The surface this nanobody covers is a mix of strands and loops, with aromatic side chains lying among charged ones and stretches of accessible backbone. It belongs to a bacterial MmcQ/YjbR family DNA-binding protein.

The target's sequence: MTTHDDVRRICSRLPGAVEGVDRFGFSVEVKGKFKGFLWTWAERIDPKKARVVNDSVLAIIVPGLAAKDAINQSDPDKYIIDPHYNGFPAVLVRLDAVDPEELEDLIVEAWRCKAPPALVKQYDTSTQ

The starting nanobody: QVQLQESGGGLVQPGGSLRLSCAASGLTIDDYSASWYRQAPGKERELVATTTPFGGWSQYADSVKGRFTISRDNAKNTVSLQMNSLKPEDTAVYYCNLELDTSGRDEDYWGQGTQVTVSS

Predicted complex (target, then binder):
């Protein structure tokens, strides 16, 4: 079981990572832009109403649709399928089901998808 | 064909409010990062506000935090910027931007801009 505080701890070690406002999530700041790599999932509970934030589920960017499919198929108890995200390279991970090491791997890889090479090099150097 | 059309600009007194709107056609905004940028005469374009795909979280330039709010209306396929407590320094052309930045894809769409003038 993992929490938003676990996510903050992981992201605090990622160069350029910045917590968003209004709703929980993280971006990397690149040349005055904020490129998001994770955020809370908004669930459709009533098809006639707006989606409702579910703080127990994070959308996390993955390298592509092949990676998305592989991850989703690896453990259907950990990952939610939302047709709204069809064609978008992100997984919807249940924080109460994913283990901390897997969550860290997902988040670091998501950050790598958005971070420029210089920040990735900075990270690699600091973790040697 | 993708088109972005901004509206809601105009002349307003200092301390006033405006609401900008960006209507998108030719795509569904949900998958895109949505941002507002502005450019004053003689200055470089700067980010004002951004929000994630699927309306996750938002971020703001320091100069507008607490005064401006970005939002999406997926049913109307629009992105909006509520601008409160306007200052003369907010005078600029405001541009809507939609960006899809995924592995191996760069899609970047811009509107034509809408003028906001805050005059004392």
């Amino acid at each position: 079981m993992t929490t938003h505080d676990d996510v903050r701890r992981i992201c605090s070690r990622l160069p350029g990572a910045v917590e968003g406002v209004d709703r929980f999530g993280f971006s990397v700041e690149v040349k005055g832009k904020f490129k998001g790599f994770l955020w809370t999932w908004a669930e459709r509970i009533d098809p006639k109403k707006a989606r409702v934030v579910n703080d127990s589920v994070l959308a996390i960017i993955v390298p592509g649709l092949a990676a998305k499919d592989a991850i989703n198929q690896s453990d259907p108890d950990k990952y939610i399928i939302d047709p709204h995200y069809n064609g978008f390279p992100a997984v919807l991970v249940r924080l109460d089901a994913v283990d901390p090491e897997e969550l860290e791997d997902l988040i670091v890889e998501a950050w790598r998808c958005k971070a420029p090479p210089a920040l990735v090099k900075q990270y690699d150097t600091s973790t040697q | 064909q993708v088109q972005l059309q901004e509206s809601g600009g105009g002349l307003v007194q200092p301390g006033g409010s405006l609401r900008l709107s960006c209507a998108a056609s030719g795509l569904t905004i949900d998958d895109y990062s949505a941002s507002w940028y502005r450019q004053a005469p003689g200055k470089e374009r700067e980010l004002v506000a951004t929000t994630t795909p699927f309306g996750g979280w938002s971020q703001y330039a320091d100069s507008v935090k607490g005064r401006f709010t970005i939002s999406r209306d997926n049913a109307k396929n629009t992105v909006s910027l509520q601008m409160n407590s306007l200052k003369p320094e907010d005078t600029a052309v405001y541009y809507c931007n939609l960006e899809l930045d995924t592995s191996g894809r760069d899609e970047d769409y811009w509107g034509q801009g809408t003028q906001v003038t805050v005059s004392s």

Residues are numbered sequentially along each chain, not by an antibody scheme. Every structure and change in binding described here is computed, and none has been measured.

At the start, the binder's CDR2 loop lies against target Trp39, His84, Tyr85 and Phe88 and follows the stretch from Glu19 to Ser27. CDR1 also meets His84 and Phe88, while CDR3 reaches target Lys33, Lys35 and Lys114. Each new design is made from the best so far, the working design, and compared with it.

The first swap is S103M, in CDR3, where the serine hydrogen-bonds to the backbone of target Pro63. It is predicted to be harmless, with no real gain. Methionine gives up that bond and rests against target Gly64, Leu65 and Pro89, perhaps an even trade of polar contact for greasy contact. Ser103 stays.

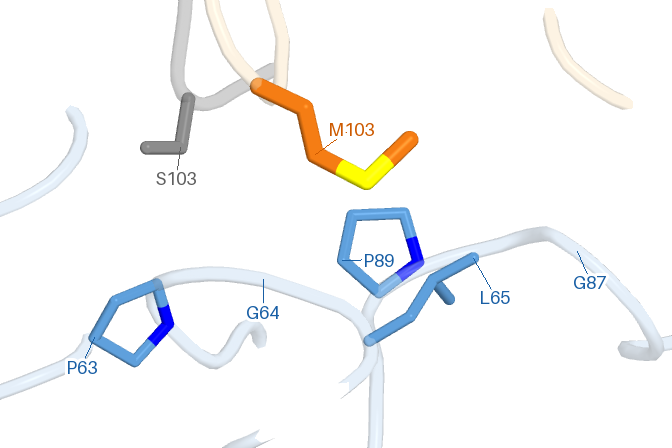
S103M near target Pro63, Gly64, Leu65 and Pro89, with the old side chain gray, the new one orange and the target's residues blue. The close-ups each come from a single predicted structure, whose polar contacts are dashed; the text follows the consensus of the predictions, so the two can differ.

Next comes T52N/E99S. Binder Thr52, in CDR2, leans on target Trp39, and Glu99, in CDR3, forms a salt bridge with target Lys33. Predicted affinity increases, and both swaps enter the working design. Asn52 still meets Trp39, while Ser99 has no lasting partner. Nearby, binder Phe54 gains a backbone hydrogen bond to target Arg23, and binder Trp57 loses touch with Arg23 and Trp39. Neither swap can take sole credit, but the salt bridge appears dispensable.

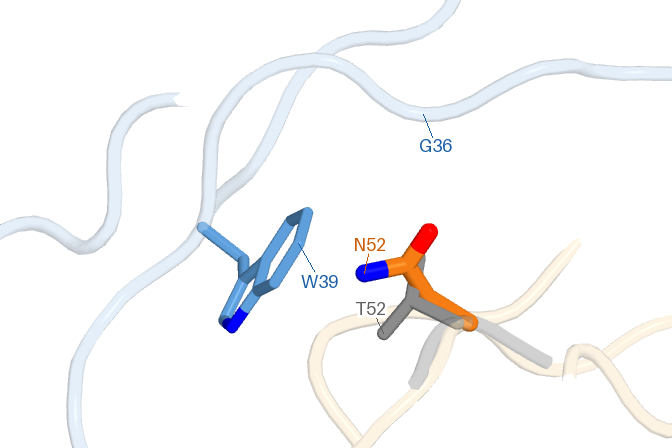
T52N beside target Gly36 and Trp39.

D30S alters a CDR1 aspartate that hydrogen-bonds to target His84. The swap is predicted to be very harmful, and Asp30 is kept. Serine only grazes the histidine, probably because it lacks the reach and charge of a carboxylate.

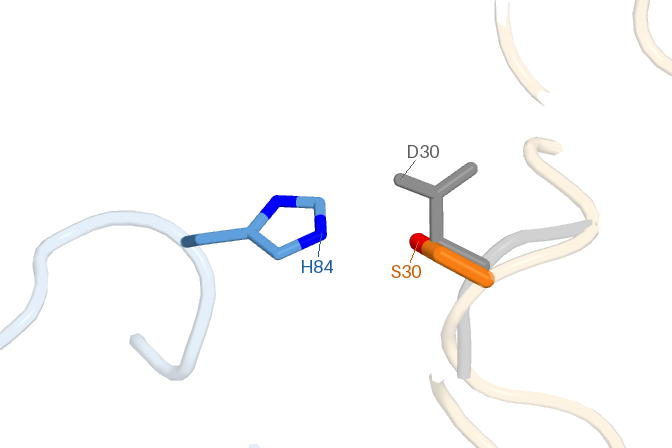
D30S next to target His84.

D30T/W57Y/S58L changes that aspartate along with two CDR2 residues. Binder Trp57 spreads over target Gly20, Gly25, Phe26, Ser27, Phe34 and Gly36, and Ser58 hydrogen-bonds to Asp22 and pairs backbones with Val21. Predicted affinity decreases sharply, so the design is dropped. No reliable binding mode emerges. Losing Asp30 could be enough, given the serine result, though leucine also removes the hydroxyl facing Asp22.

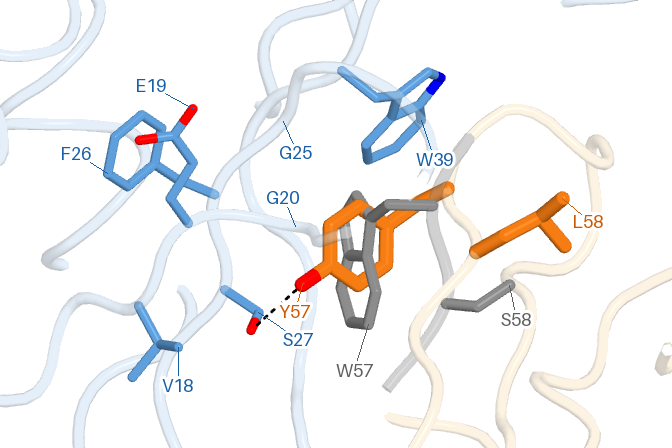
W57Y/S58L with target Glu19, Gly20, Gly25, Phe26, Ser27 and Trp39.

In CDR1, D31P replaces an aspartate lying against target Phe88. This is predicted to be helpful, and Pro31 joins the working design. Proline keeps the contact, binder Trp57 regains target Trp39, and binder Gln59 now touches target Gly20. A nonpolar ring plausibly suits an aromatic neighbor better than a charge does, and it may also steady the loop.

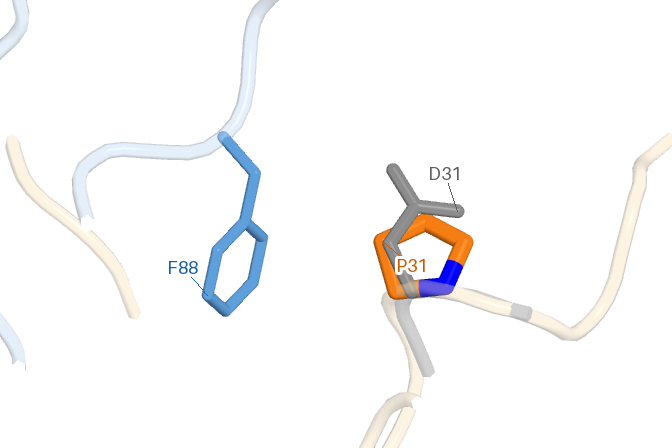
D31P against target Phe88.

G56K/L100I/D101H spans two loops. The backbone of binder Gly56 hydrogen-bonds to target Arg23, and Leu100 just brushes Phe88. Asp101 makes a salt bridge with target Lys35 and a backbone hydrogen bond to Lys114. The combination is predicted to be severely harmful and is set aside. The model cannot place this binder with confidence. A lysine beside Arg23 and the loss of the acid facing Lys35 are both plausible causes.

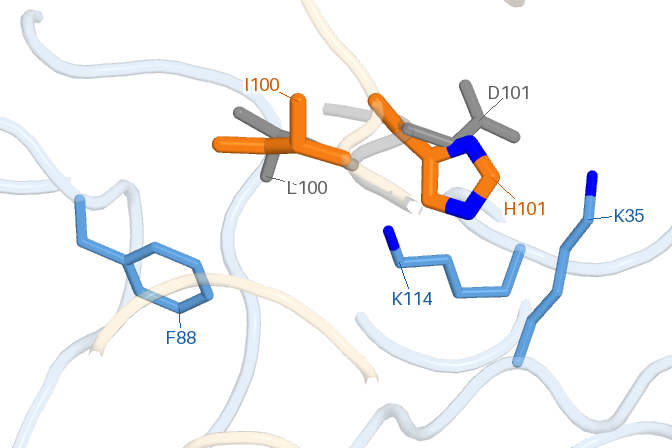
L100I/D101H laid onto the working design's pose, near target Lys35, Phe88 and Lys114.

N52T/W57F/L100I restores the threonine where binder Asn52 meets target Trp39, and again changes the leucine that skims Phe88. It also shrinks Trp57, which covers the patch around target Gly25 and hydrogen-bonds to the backbone of Leu38. Predicted affinity increases, making this the working design.

Thr52 keeps the Trp39 contact, and Ile100 makes no steady contact. Phe57 cannot bond to Leu38, but lies on target Gly20, Arg23, Gly25, Phe26, Ser27 and Trp39. Binder Ser58 gains a backbone hydrogen bond to target Asp22, and Gln59 gains a bond to Ser27. In exchange, binder Tyr60 loses its bond to Asp22, and some packing by Ser58 and Gln59 goes. The smaller ring may let CDR2 settle more comfortably, although the three swaps cannot be separated.

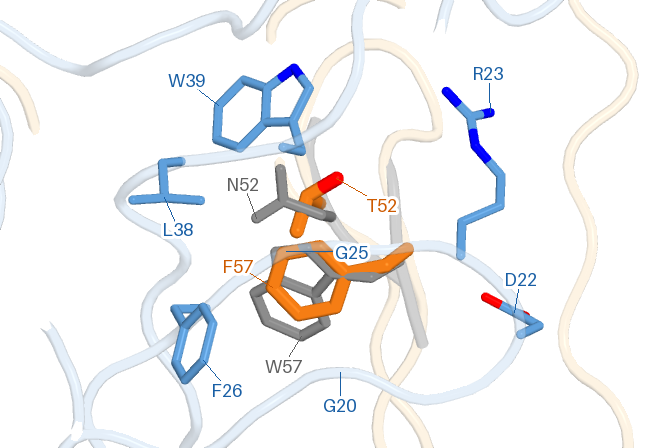
N52T/W57F among target Gly20, Asp22, Arg23, Gly25, Phe26, Leu38 and Trp39.

G55S/G56F/S58G reworks the CDR2 turn. Both binder glycines hydrogen-bond through their backbones to target Arg23, while Ser58 holds Val21 and Asp22. A large decrease in predicted affinity follows, and nothing is kept. The binder shifts, with Ser55 on Trp39 and Phe56 against Arg23 in place of the glycines' bonds. Gly58 retains only the pairing with Val21, and binder Phe57 and Gln59 both leave target Ser27. The turn may depend on backbone shapes that glycine adopts most easily.

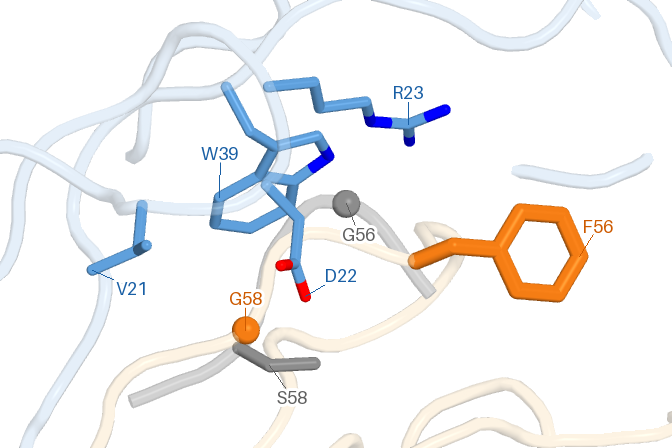
G56F/S58G beside target Val21, Asp22, Arg23 and Trp39.

F54I takes the aromatic ring from a CDR2 residue nestled against target His84, Tyr85 and Phe88. It is predicted to be strongly harmful, so Phe54 remains. Isoleucine touches the same residues, and binder Asp108 even gains a salt bridge with target Lys33, so the list of partners does not explain the loss. A flat ring probably fits this aromatic cluster better than a branched chain.

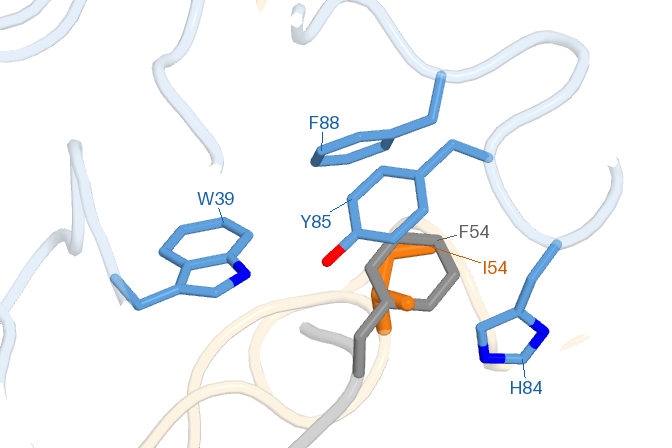
F54I with target Trp39, His84, Tyr85 and Phe88.

In G55S/D101N, the binder residues at stake are the glycine bonded to target Arg23 and the aspartate paired with Lys35. Predicted affinity decreases steeply, and the pair is discarded. Ser55 and Asn101 preserve the backbone bonds to Arg23 and Lys114, but the salt bridge disappears, as does binder Gln59's bond to target Ser27. The missing charge is a natural suspect, though Ser55 could also strain the turn.

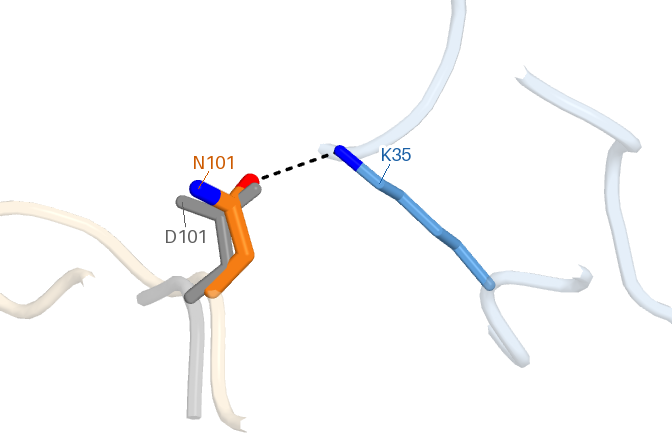
D101N facing target Lys35.

T52K puts a long, charged side chain where binder Thr52 meets target Trp39. This is predicted to be highly harmful, and the threonine stays. The binder moves, and Lys52 lands on target Phe34. Binder Asp30, Thr50 and Ser103 lose their contacts with target His84, Phe34 and Pro63, respectively. Since threonine and asparagine both fit, the space may simply be too tight for lysine.

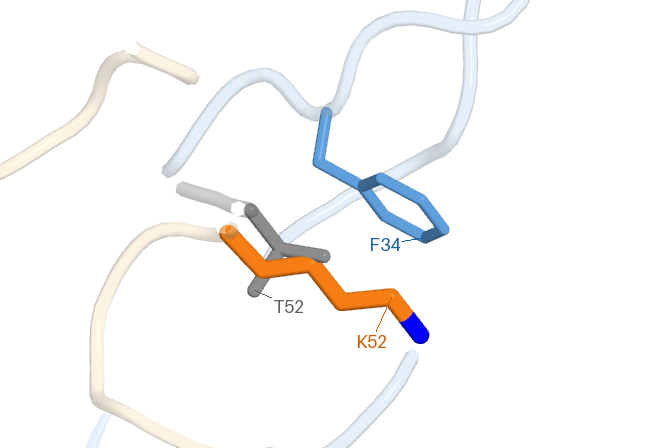
T52K near target Phe34, with the old binder laid onto the new pose.

With F54D, an acid replaces the binder's ring at target His84, Tyr85 and Phe88. Predicted affinity decreases dramatically, and the swap is rejected. No dependable pose is found. Aspartate offers no aromatic face, and shielding its charge from water among these rings would probably be costly.

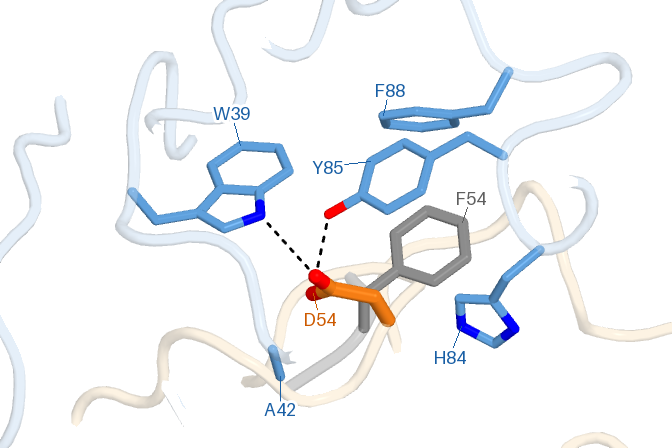
F54D among target Trp39, Ala42, His84, Tyr85 and Phe88.

G56K/F57W changes the binder glycine bonded to target Arg23 and the neighboring phenylalanine that covers Gly20, Gly25 and Trp39. The two together are predicted to be very harmful and go no further. The binder's placement becomes uncertain. Tryptophan was accommodated in earlier working designs, so suspicion falls more on Lys56, which removes a glycine and brings positive charge toward an arginine.

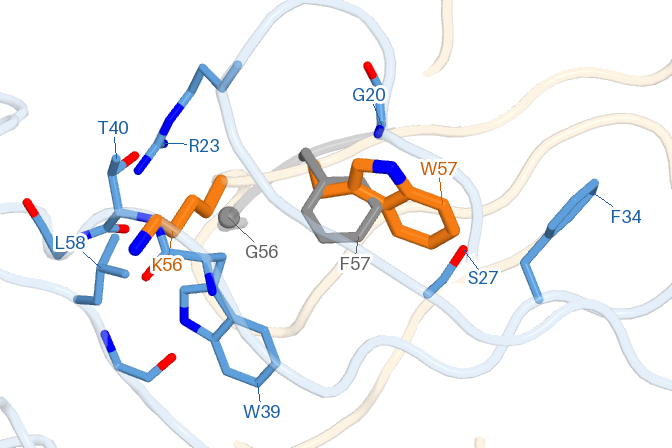
G56K/F57W laid onto the working design's pose, near target Gly20, Arg23, Ser27, Phe34 and Trp39.

F57L changes only that phenylalanine, whose contacts also include target Arg23, Phe26 and Ser27. Predicted affinity decreases, and Phe57 is retained. Leucine still reaches Gly20, Gly25, Phe26 and Trp39, but misses Arg23 and Ser27. Binder Ser58 loses its backbone bond to target Asp22, and Gln59 its bond to Ser27. Glycines leave a flat patch on the target, which a broad ring likely covers better.

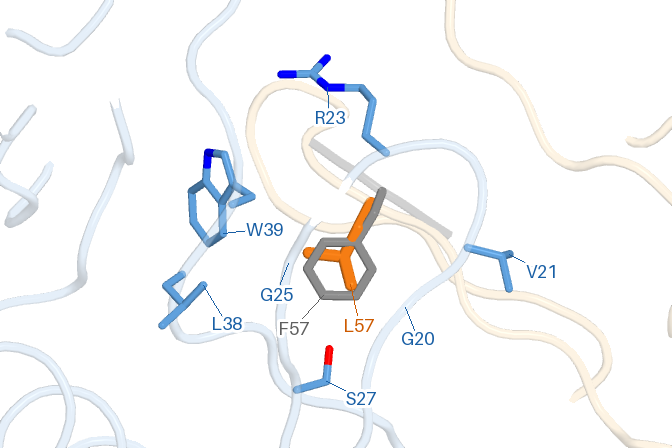
F57L beside target Gly20, Arg23, Gly25, Ser27 and Trp39.

F54L/G56S/F57L replaces the binder's ring at target His84, Tyr85 and Phe88, its ring over Gly25, and a glycine bonded to Arg23. The set is predicted to be severely harmful, leaving the working design unchanged. No convincing complex forms in the model. F57L alone cost less, which suggests that Leu54, Ser56 or both add to the damage.

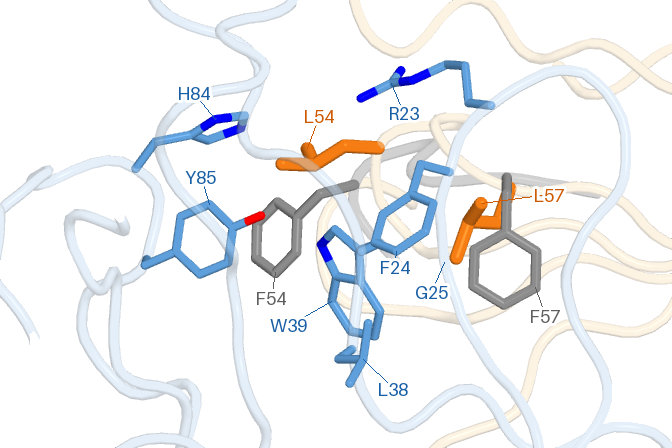
F54L/F57L laid onto the working design's pose, with target Arg23, Gly25, Trp39, His84 and Tyr85.

T52S/F57L trims two binder residues that both touch target Trp39. There is a large decrease in predicted affinity, and neither swap is adopted. The pose is too uncertain to read contacts from. Because the loss exceeds that of F57L alone, threonine's methyl group may provide useful packing, at least when position 57 is also smaller.

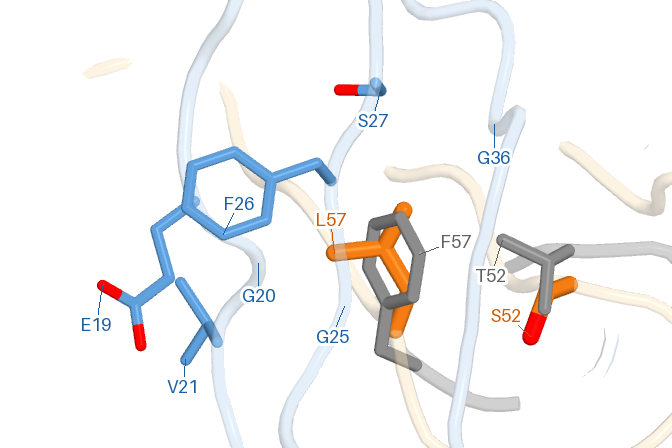
T52S/F57L laid onto the working design's pose, near target Glu19, Gly20, Gly25, Phe26 and Ser27.

S103F offers a ring in place of the binder serine bonded to target Pro63's backbone. It is predicted to be harmless but no improvement, so Ser103 stays. Phenylalanine lies against Pro63 and Gly64, while binder Gln59 loses its bond to target Ser27. As with methionine, new packing seems to offset what is given up.

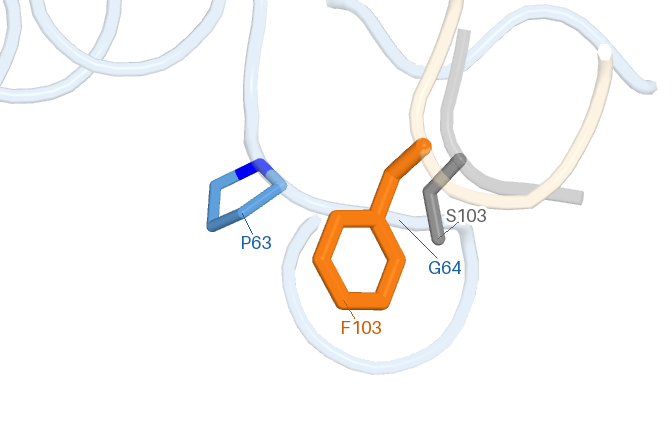
S103F against target Pro63 and Gly64.

P53I/F54S changes the CDR2 proline that rests on target Trp39 and Phe88, together with the phenylalanine in the aromatic cluster. Predicted affinity decreases sharply, and the design is not kept. The model finds no trustworthy way to seat it. Losing the Phe54 ring could account for this, so the proline's own importance remains unsettled.

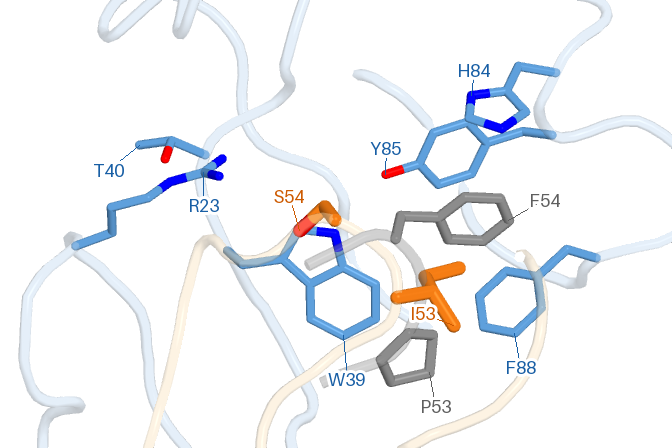
P53I/F54S laid onto the working design's pose, among target Trp39, His84, Tyr85 and Phe88.

The best design overall is the one reached with N52T/W57F/L100I. It differs from the start by D31P/W57F/E99S/L100I, has a confidently modelled interface, and is predicted to bind far better.

Its sequence: QVQLQESGGGLVQPGGSLRLSCAASGLTIDPYSASWYRQAPGKERELVATTTPFGGFSQYADSVKGRFTISRDNAKNTVSLQMNSLKPEDTAVYYCNLSIDTSGRDEDYWGQGTQVTVSS

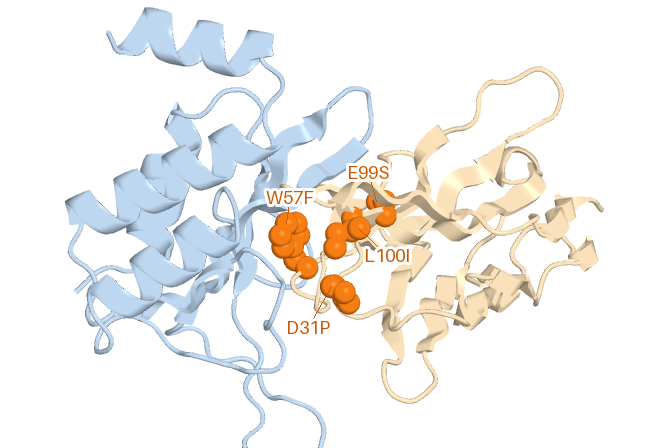
The whole final complex, with the target pale blue, the binder pale orange and the side chains that differ from the start as orange spheres.

Against this target, the predictions favor an interface built on two aromatic rings in CDR2. Binder Phe54 fills the cluster of target His84, Tyr85 and Phe88, where even isoleucine falls well short. Binder position 57 covers the patch around target Gly20 and Gly25, with phenylalanine in the best design and tryptophan also accommodated. Around them, the favored residues are a compact one at binder position 52 against target Trp39, proline at 31 against Phe88, and aspartate at 30 to bond with His84.

The predictions also favor keeping binder Gly55 and Gly56 at target Arg23, Ser58 at Val21 and Asp22, and Asp101 opposite Lys35, although these were only changed in combinations. Binder position 103 accepts serine or larger nonpolar side chains, and Glu99's salt bridge to target Lys33 appears unnecessary. The things to avoid are non-aromatic residues at binder positions 54 and 57, a long charged side chain at 52, added side chains in the glycine turn, and loss of the acid at 30.